# Mutating a minibinder against a Staphylococcus aureus acetyltransferase

The target is 2,3,4,5-tetrahydropyridine-2,6-dicarboxylate N-acetyltransferase from Staphylococcus aureus.

Target sequence: MVQHLTAEEIIQYISDAKKSTPIKVYLNGNFEGITYPESFKVFGSEQSKVIFCEADDWKPFYEAYGSQFEDIEIEMDRRNSAIPLKDLTNTNARIEPGAFIREQAIIEDGAVVMMGATINIGAVVGEGTMIDMNATLGGRATTGKNVHVGAGAVLAGVIEPPSASPVIIEDDVLIGANAVILEGVRVGKGAIVAAGAIVTQDVPAGAVVAGTPAKVIKQASEVQDTKKEIVAALRKLND

Starting minibinder: GYYDYLDRREENFLEQIEILAEFLDELRNDGEEDDEEYQEAIEQLEATLDSLLDFYYTYFRRR

Modelled complex:
């Protein structure tokens, strides 16, 4: 079942995190007489190695043994990074290339996370929710089920203080492209936030809001009546 | 028949797109056409619809 950290636990997790510069080193050469630090993960043969280690541990190792090596290739993707990316091997969701999801984020079943989306520590992507390209879920930002967070939209984060409320997007909400939901805001079930809107206050369930700052322009009861007619029409056309 | 290309997420998404489209038609026809703030809201909702259609085409049509 999905593990959920409290705000205090997230703050402690961040505070305890050690900064890391992990590297992957491909080597050819002579490996006789080498004593490997315990921290190294070493793979390969007598003539060819792949080593996973910290850059700071690699430096003195290379100073000690580097003259024995012929070819060296180093891969790296982060520097002094504290919070790892989430392990996705058991995630029952579609995650597209270039999405970055921090550890302790929760991705529920059937979710979709598109290219370039960023999801910070403590955020929750609810069941069946779709996070469009380059959207940002800040720390602890939480969506319910079947939400669409539009391309480039930002759900503001809040880590401190622990008493501060995160952004909460309730079920069935549509958030338009490049909209910004400020910290502490709750967007009620079934609401629609227009593209480019800056939402500074809670949005009532079923409301349609637009503008900077966002204001209510329509209520869902009017939308729901039209929905029945449209769904019926769509089903007839698809037959 | 068509179920191999549609799932409940696709159906729900299409419903939301159509609802927004019909709502926009109503706003354009009934609206306060000379109110600049009202017209800006319509433009933002049009951009929302365009973005949703792009996502639909990209995600559901290009599986």
């Amino acid at each position: 079942m999905v593990q959920h950290l409290t705000a205090e636990e997230i703050i402690q997790y961040i505070s305890d995190a050690k900064k890391s510069t992990p590297i992957k080193v491909y080597l050819n050469g002579n490996f006789e007489g080498i004593t490997y630090p315990e921290s190294f993960k070493v793979f390969g043969s007598e003539q060819s190695k792949v080593i996973f280690c910290e850059a700071d541990d690699w430096k003195p190792f290379y100073e000690a043994y580097g003259s024995q090596f012929e070819d060296i290739e180093i891969e790296m993707d982060r520097r002094n990074s504290a919070i790892p990316l989430k392990d996705l091997t058991n995630t029952n969701a579609r995650i597209e290339p270039g999405a970055f999801i921090r550890e302790q984020a929760i991705i529920e079943d059937g979710a979709v996370v598109m290219m370039g989306a960023t999801i910070n520590i403590g955020a929750v992507v609810g069941e069946g929710t779709m996070i469009d390209m380059n959207a940002t879920l800040g720390g602890r930002a939480t969506t319910g089920k079947n939400v669409h967070v539009g391309a480039g939209a930002v759900l503001a984060g809040v880590i401190e203080p622990p008493s501060a409320s995160p952004v909460i997007i309730e079920d069935d909400v549509l958030i338009g492209a490049n909209a910004v939901i400020l910290e502490g805001v709750r967007v009620g079930k079934g609401a629609i936030v227009a593209a480019g809107a800056i939402v500074t206050q809670d949005v009532p369930a079923g409301a349609v809001v637009a503008g900077t700052p966002a204001k209510v322009i329509k209520q869902a009861s009017e939308v729901q009546d039209t929905k029945k007619e449209i769904v019926a029409a769509l089903r007839k056309l698809n037959d | 028949g068509y179920y191999d290309y549609l799932d409940r997420r696709e159906e729900n998404f299409l419903e939301q797109i159509e609802i927004l489209a019909e709502f926009l038609d109503e706003l354009r026809n009934d609206g306060e056409e000379d109110d600049e703030e009202y017209q800006e809201a319509i433009e933002q909702l049009e951009a929302t619809l365009d973005s949703l259609l792009d996502f639909y085409y990209t995600y559901f049509r290009r599986r």

Every structure and every effect on binding described here is a computed prediction, not a measurement.

(1) Problem: Is E18Q predicted to help or hurt the starting design? Solution: Neither. Glu18, in the binder's first helix, rests against target Ile230, and Gln18 does the same. The side chains are similar in size, and this contact apparently has no need of the charge. The starting sequence remains the working design.

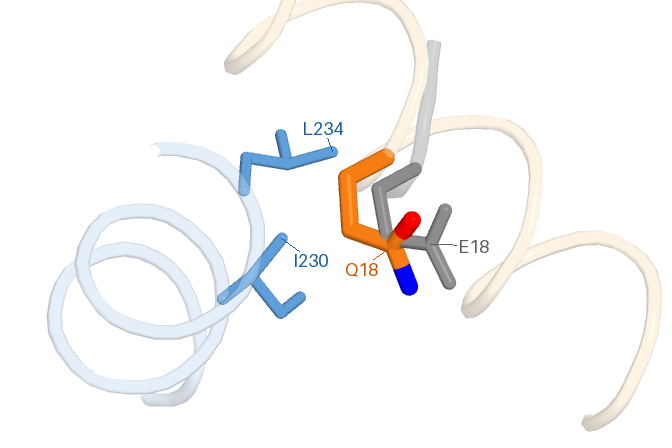
E18Q near target Ile230 and Leu234, with the old side chain in gray, the new one in orange and target residues in blue. Each close-up shows one of several predicted models, with close polar atoms joined by dashes; the text goes by what most predictions agree on, which may be fewer bonds.

(2) Problem: True or false: the R9L variant is expected to outperform the working design in binding the target. Solution: False, it is expected to underperform. Arg9, in the binder's first helix, hydrogen-bonds to the backbone of target Gly110 and lies against target Gly128. With leucine, the binder cannot be placed reliably, perhaps because this shorter, nonpolar side chain offers no hydrogen bond. Arg9 stays.

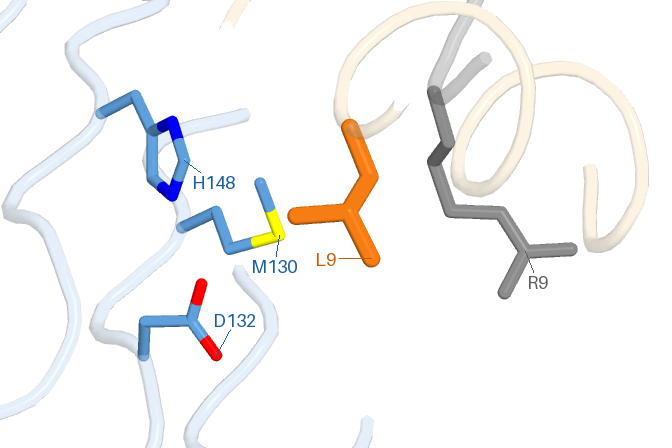
R9L, with the old binder laid onto the new pose, near target Met130, Asp132 and His148.

(3) Problem: Rate T48Y as positive, negative, or null for predicted affinity. Solution: Negative, most likely. Thr48, in the binder's second helix, hydrogen-bonds to the backbone of target Ala195. The variant has no dependable binding position, and tyrosine may be too long to put its hydroxyl where threonine's sits. The mutation is dropped.

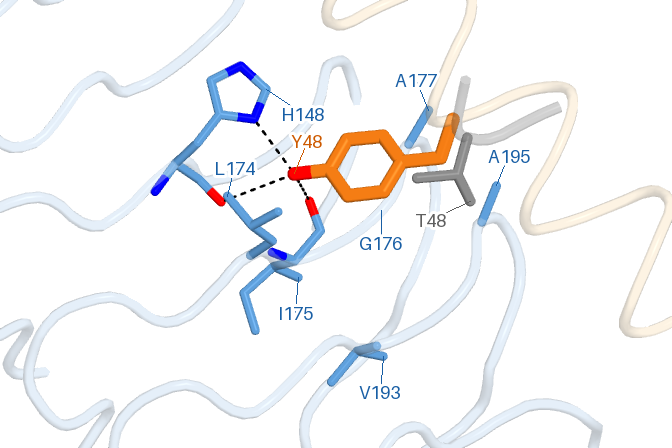
T48Y among target residues including His148, Leu174, Ile175 and Ala195.

(4) Problem: True or false: Y2F would cost the binder some of its predicted binding. Solution: False; it is predicted to gain binding. Tyr2, in the binder's first helix, has no lasting contact, whereas Phe2 settles against target Ala93, Arg94 and Gly110. Without its hydroxyl, the ring is presumably easier to bury. The binder also shifts: its Tyr5 meets target Asp109 and hydrogen-bonds to target Glu127, while its Arg9 switches backbone partners from target Gly110 to Gly128. Y2F enters the working design.

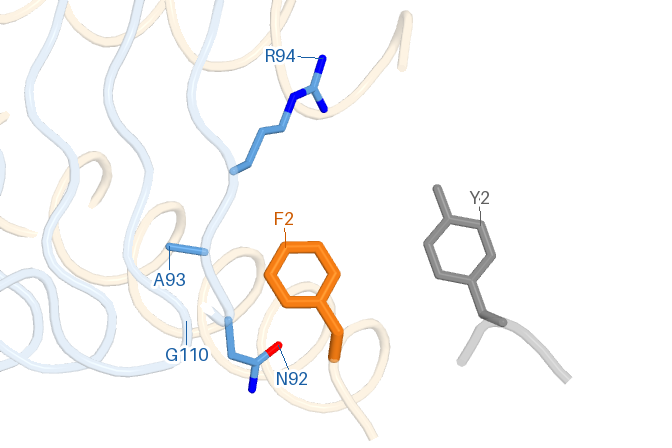
Y2F, with the old binder laid onto the new pose, beside target Asn92, Ala93, Arg94 and Gly110.

(5) Problem: Is modelled binding enhanced in the L45V variant? Solution: No, greatly diminished. Leu45, in the binder's second helix, makes hydrophobic contact with target Ala194 and Val208. With valine, no convincing complex emerges. Valine is shorter and less comfortable in a helix, and either property could be responsible. Leu45 is kept.

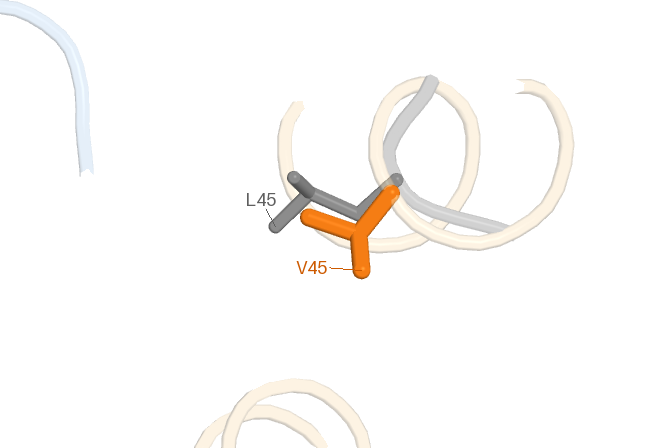
L45V, with the old binder laid onto the new pose and no target residue near enough to draw.

(6) Problem: With Y2F in place, is E18Q predicted to help or hurt? Solution: It hurts, and badly. In this working design, binder Glu18 forms a salt bridge with target Arg235, and with glutamine the binder's placement becomes uncertain. A neutral amide cannot keep that ion pair, which may explain why a previously harmless mutation is now costly. Glu18 stays.

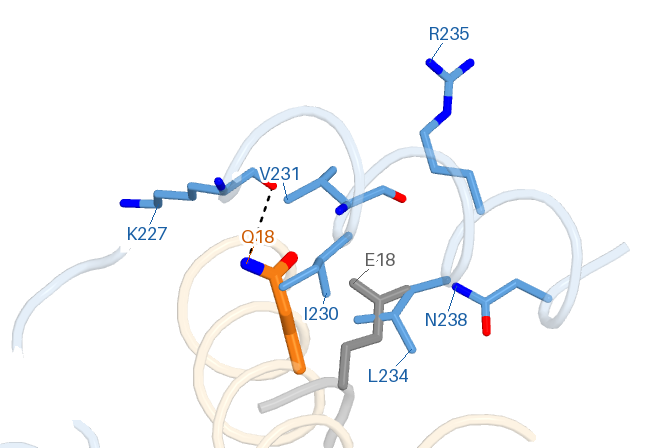
E18Q near target residues including Ile230, Leu234 and Arg235.

(7) Problem: True or false: the Y5I variant is expected to outperform the working design. Solution: True, it is expected to bind better. Tyr5, in the binder's first helix, touches target Asp109, Gly110 and Glu127, hydrogen-bonding to the last. Ile5 keeps only the Asp109 and Gly110 contacts, and binder Tyr59 loses touch with target Met114. These losses do not explain the improvement. Y5I is carried forward with Y2F.

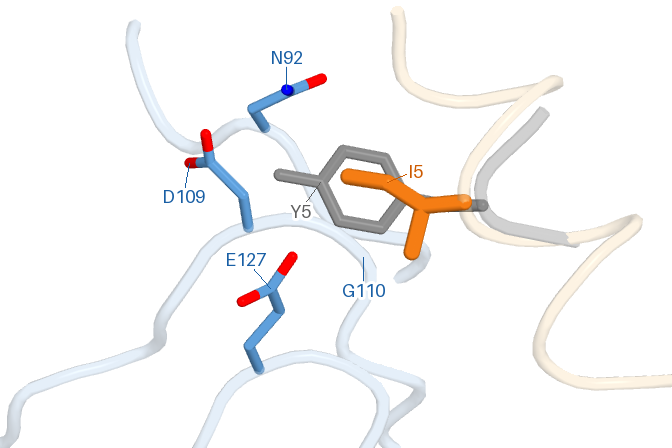
Y5I beside target Asn92, Asp109, Gly110 and Glu127.

(8) Problem: Rate E11P/Q44A/Y59F as positive, negative, or null for predicted affinity. Solution: Most likely positive, by a wide margin. In the binder's first helix, Glu11 forms a salt bridge with target Arg235, while Pro11 has no stable partner. In its second helix, Gln44 hydrogen-bonds to the backbone of target Gly211, while Ala44 only grazes target Ala194 and Ala195. Binder Phe59 keeps tyrosine's contacts with target Arg94 and Val112 and adds Met114, a suitable neighbor for a nonpolar ring. Elsewhere, binder Phe2 gains a backbone hydrogen bond to target Asn92 and contact with Val112, and binder Phe23 trades target Lys218 for Ile192. Better hydrophobic packing may outweigh the lost polar bonds, but no single mutation can be credited. All three join the working design.

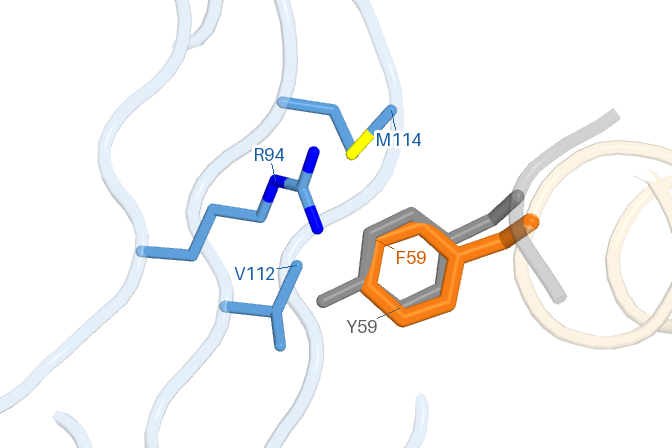
Y59F beside target Arg94, Val112 and Met114.

(9) Problem: True or false: E18Q would cost this new working design some of its predicted binding. Solution: False; predicted binding is retained. Binder Glu18 now leans on target Leu234 without a salt bridge, so its charge again seems dispensable. Gln18 hydrogen-bonds to the backbones of target Ile230 and Leu234 and also touches Ala233. Binder Leu14 and Ile17 reach target Leu237, but binder Phe23 leaves target Ile192 and Ala220, so gains and losses may cancel. The mutation is not adopted.

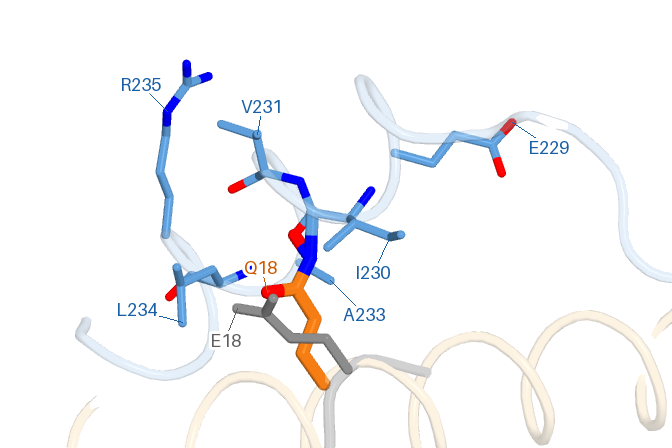
E18Q near target residues including Ile230, Ala233 and Leu234.

(10) Problem: Is modelled binding enhanced in the E26H variant? Solution: No, sharply diminished. Glu26, in the binder's first helix, lies against target Lys218 and forms a salt bridge with it. Histidine, being mostly uncharged, is probably a poor partner for lysine, and the variant finds no well-defined position on the target. Glu26 is kept.

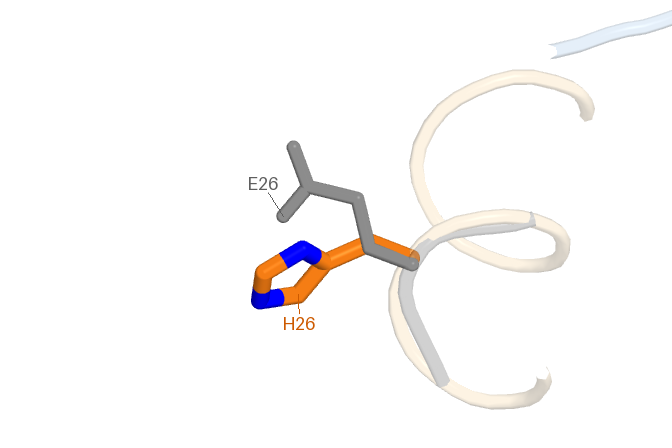
E26H, with the old binder laid onto the new pose and no target residue near enough to draw.

(11) Problem: Is E18Q/E22A/R63W predicted to help or hurt? Solution: Neither. In the binder's first helix, Glu18 rests on target Leu234, whereas Gln18 only skims it and Ile230. Binder Glu22 brushes target Lys227 and Ile230, whereas Ala22 sits against Ile230. At the binder's tail, Arg63 hardly reaches target Arg94, whereas Trp63 lies on target Met114. Binder Ile5 and Ile19 gain contacts, but Phe2 and Phe23 lose some, which may offset the new nonpolar packing. The working design is unchanged.

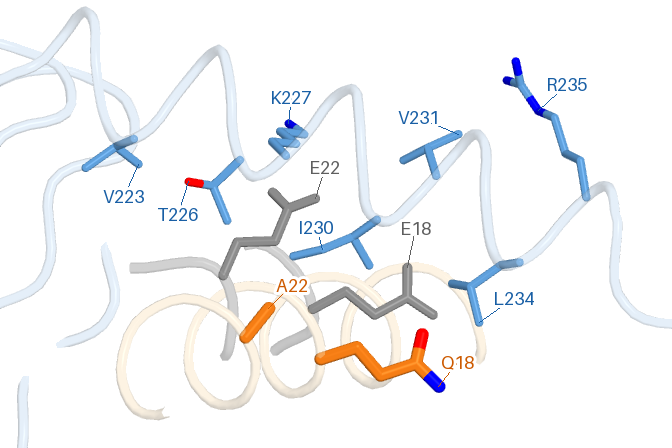
E18Q/E22A near target residues including Lys227, Ile230 and Leu234.

(12) Problem: True or false: the Y56R variant is expected to outperform the working design. Solution: False, it is expected to underperform severely. Neither Tyr56 nor Arg56, in the binder's second helix, touches the target consistently, so direct contacts give no explanation. The effect may be indirect: despite some gains elsewhere, binder Phe2 loses target Val112, binder Leu27 loses target Ile217, and binder Glu37 loses its salt bridge to target Lys215. Tyr56 stays.

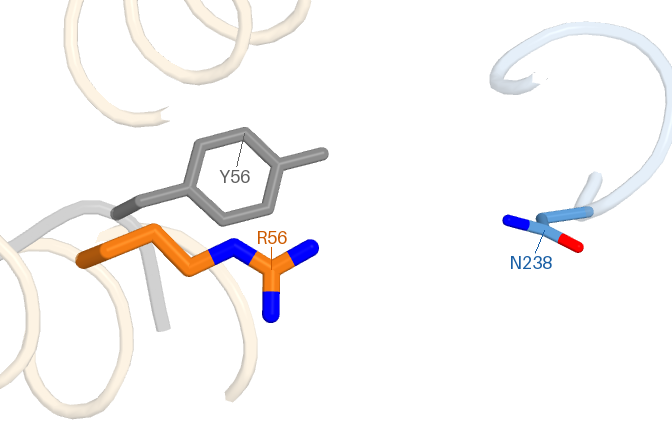
Y56R with target Asn238.

(13) Problem: Rate T48Y, now in the current working design, as positive, negative, or null for predicted affinity. Solution: Strongly negative, most likely. Binder Tyr48 gives up threonine's hydrogen bond to target Ala195, bonding instead to target His148 and the Ile175 backbone while touching Leu174 and Gly176. Meanwhile, binder Phe55 loses target His148, binder Gln16 loses its hydrogen bond to target Asp172, and binder Glu26 moves from target Lys218 to Lys227. The bulky ring seems to win its contacts at the expense of the wider interface. Thr48 is kept.

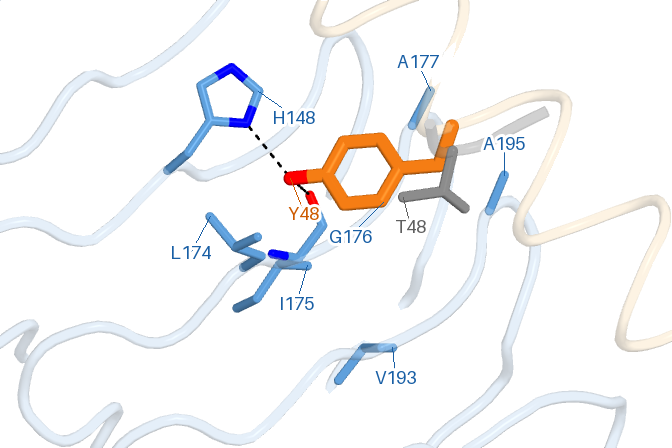
T48Y among target residues including His148, Leu174, Ile175, Gly176 and Ala195.

(14) Problem: True or false: R9H would cost the binder some of its predicted binding. Solution: True, much of it is lost. Binder Arg9 now lies against target Gly128 and Asn146 and hydrogen-bonds to both backbones. With histidine, no trustworthy binding arrangement appears. Since leucine also fares poorly, the position probably needs arginine's reach together with its hydrogen-bond donors. Arg9 stays.

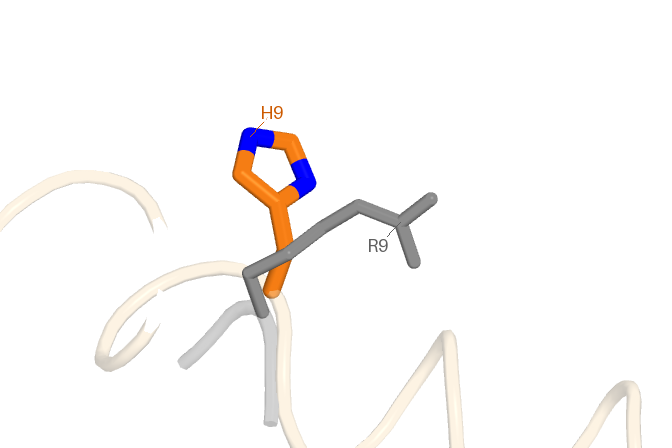
R9H, with the old binder laid onto the new pose and no target residue near enough to draw.

The best design overall carries Y2F/Y5I/E11P/Q44A/Y59F. Its interface is modelled with confidence, and it is predicted to bind far better than the starting design.

Final sequence: GFYDILDRREPNFLEQIEILAEFLDELRNDGEEDDEEYQEAIEALEATLDSLLDFYYTFFRRR

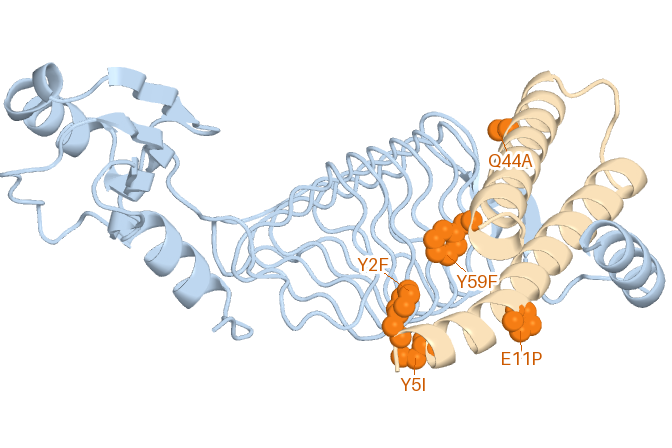
The whole final complex, with the target in pale blue, the binder in pale orange and side chains that differ from the start as orange spheres.

The predictions favor a binder that lays nonpolar side chains from both helices across this target. Binder Phe2 and Phe59 cover target Arg94 and Val112, and binder position 5 does better with isoleucine than tyrosine. Binder Phe13, Leu52, Phe55 and Phe60 gather around target Met130 and His148, while binder Leu20, Phe23, Leu27, Ala41 and Leu45 cover the region of target Ile192, Val208 and Ile217. Most of these roles rest on modelled contacts alone.

The favored polar anchors on the binder are Arg9, Gln16 and a compact Thr48 for hydrogen bonds to the target backbone, and acidic Glu26 and Glu37 opposite target Lys218 and Lys215. Binder position 18 tolerates glutamine except where its glutamate pairs with target Arg235. The predictions argue against shortening the binder's Arg9 or Leu45, or placing histidine at 26, tyrosine at 48 or arginine at 56, and they suggest caution with any new contact that displaces established ones.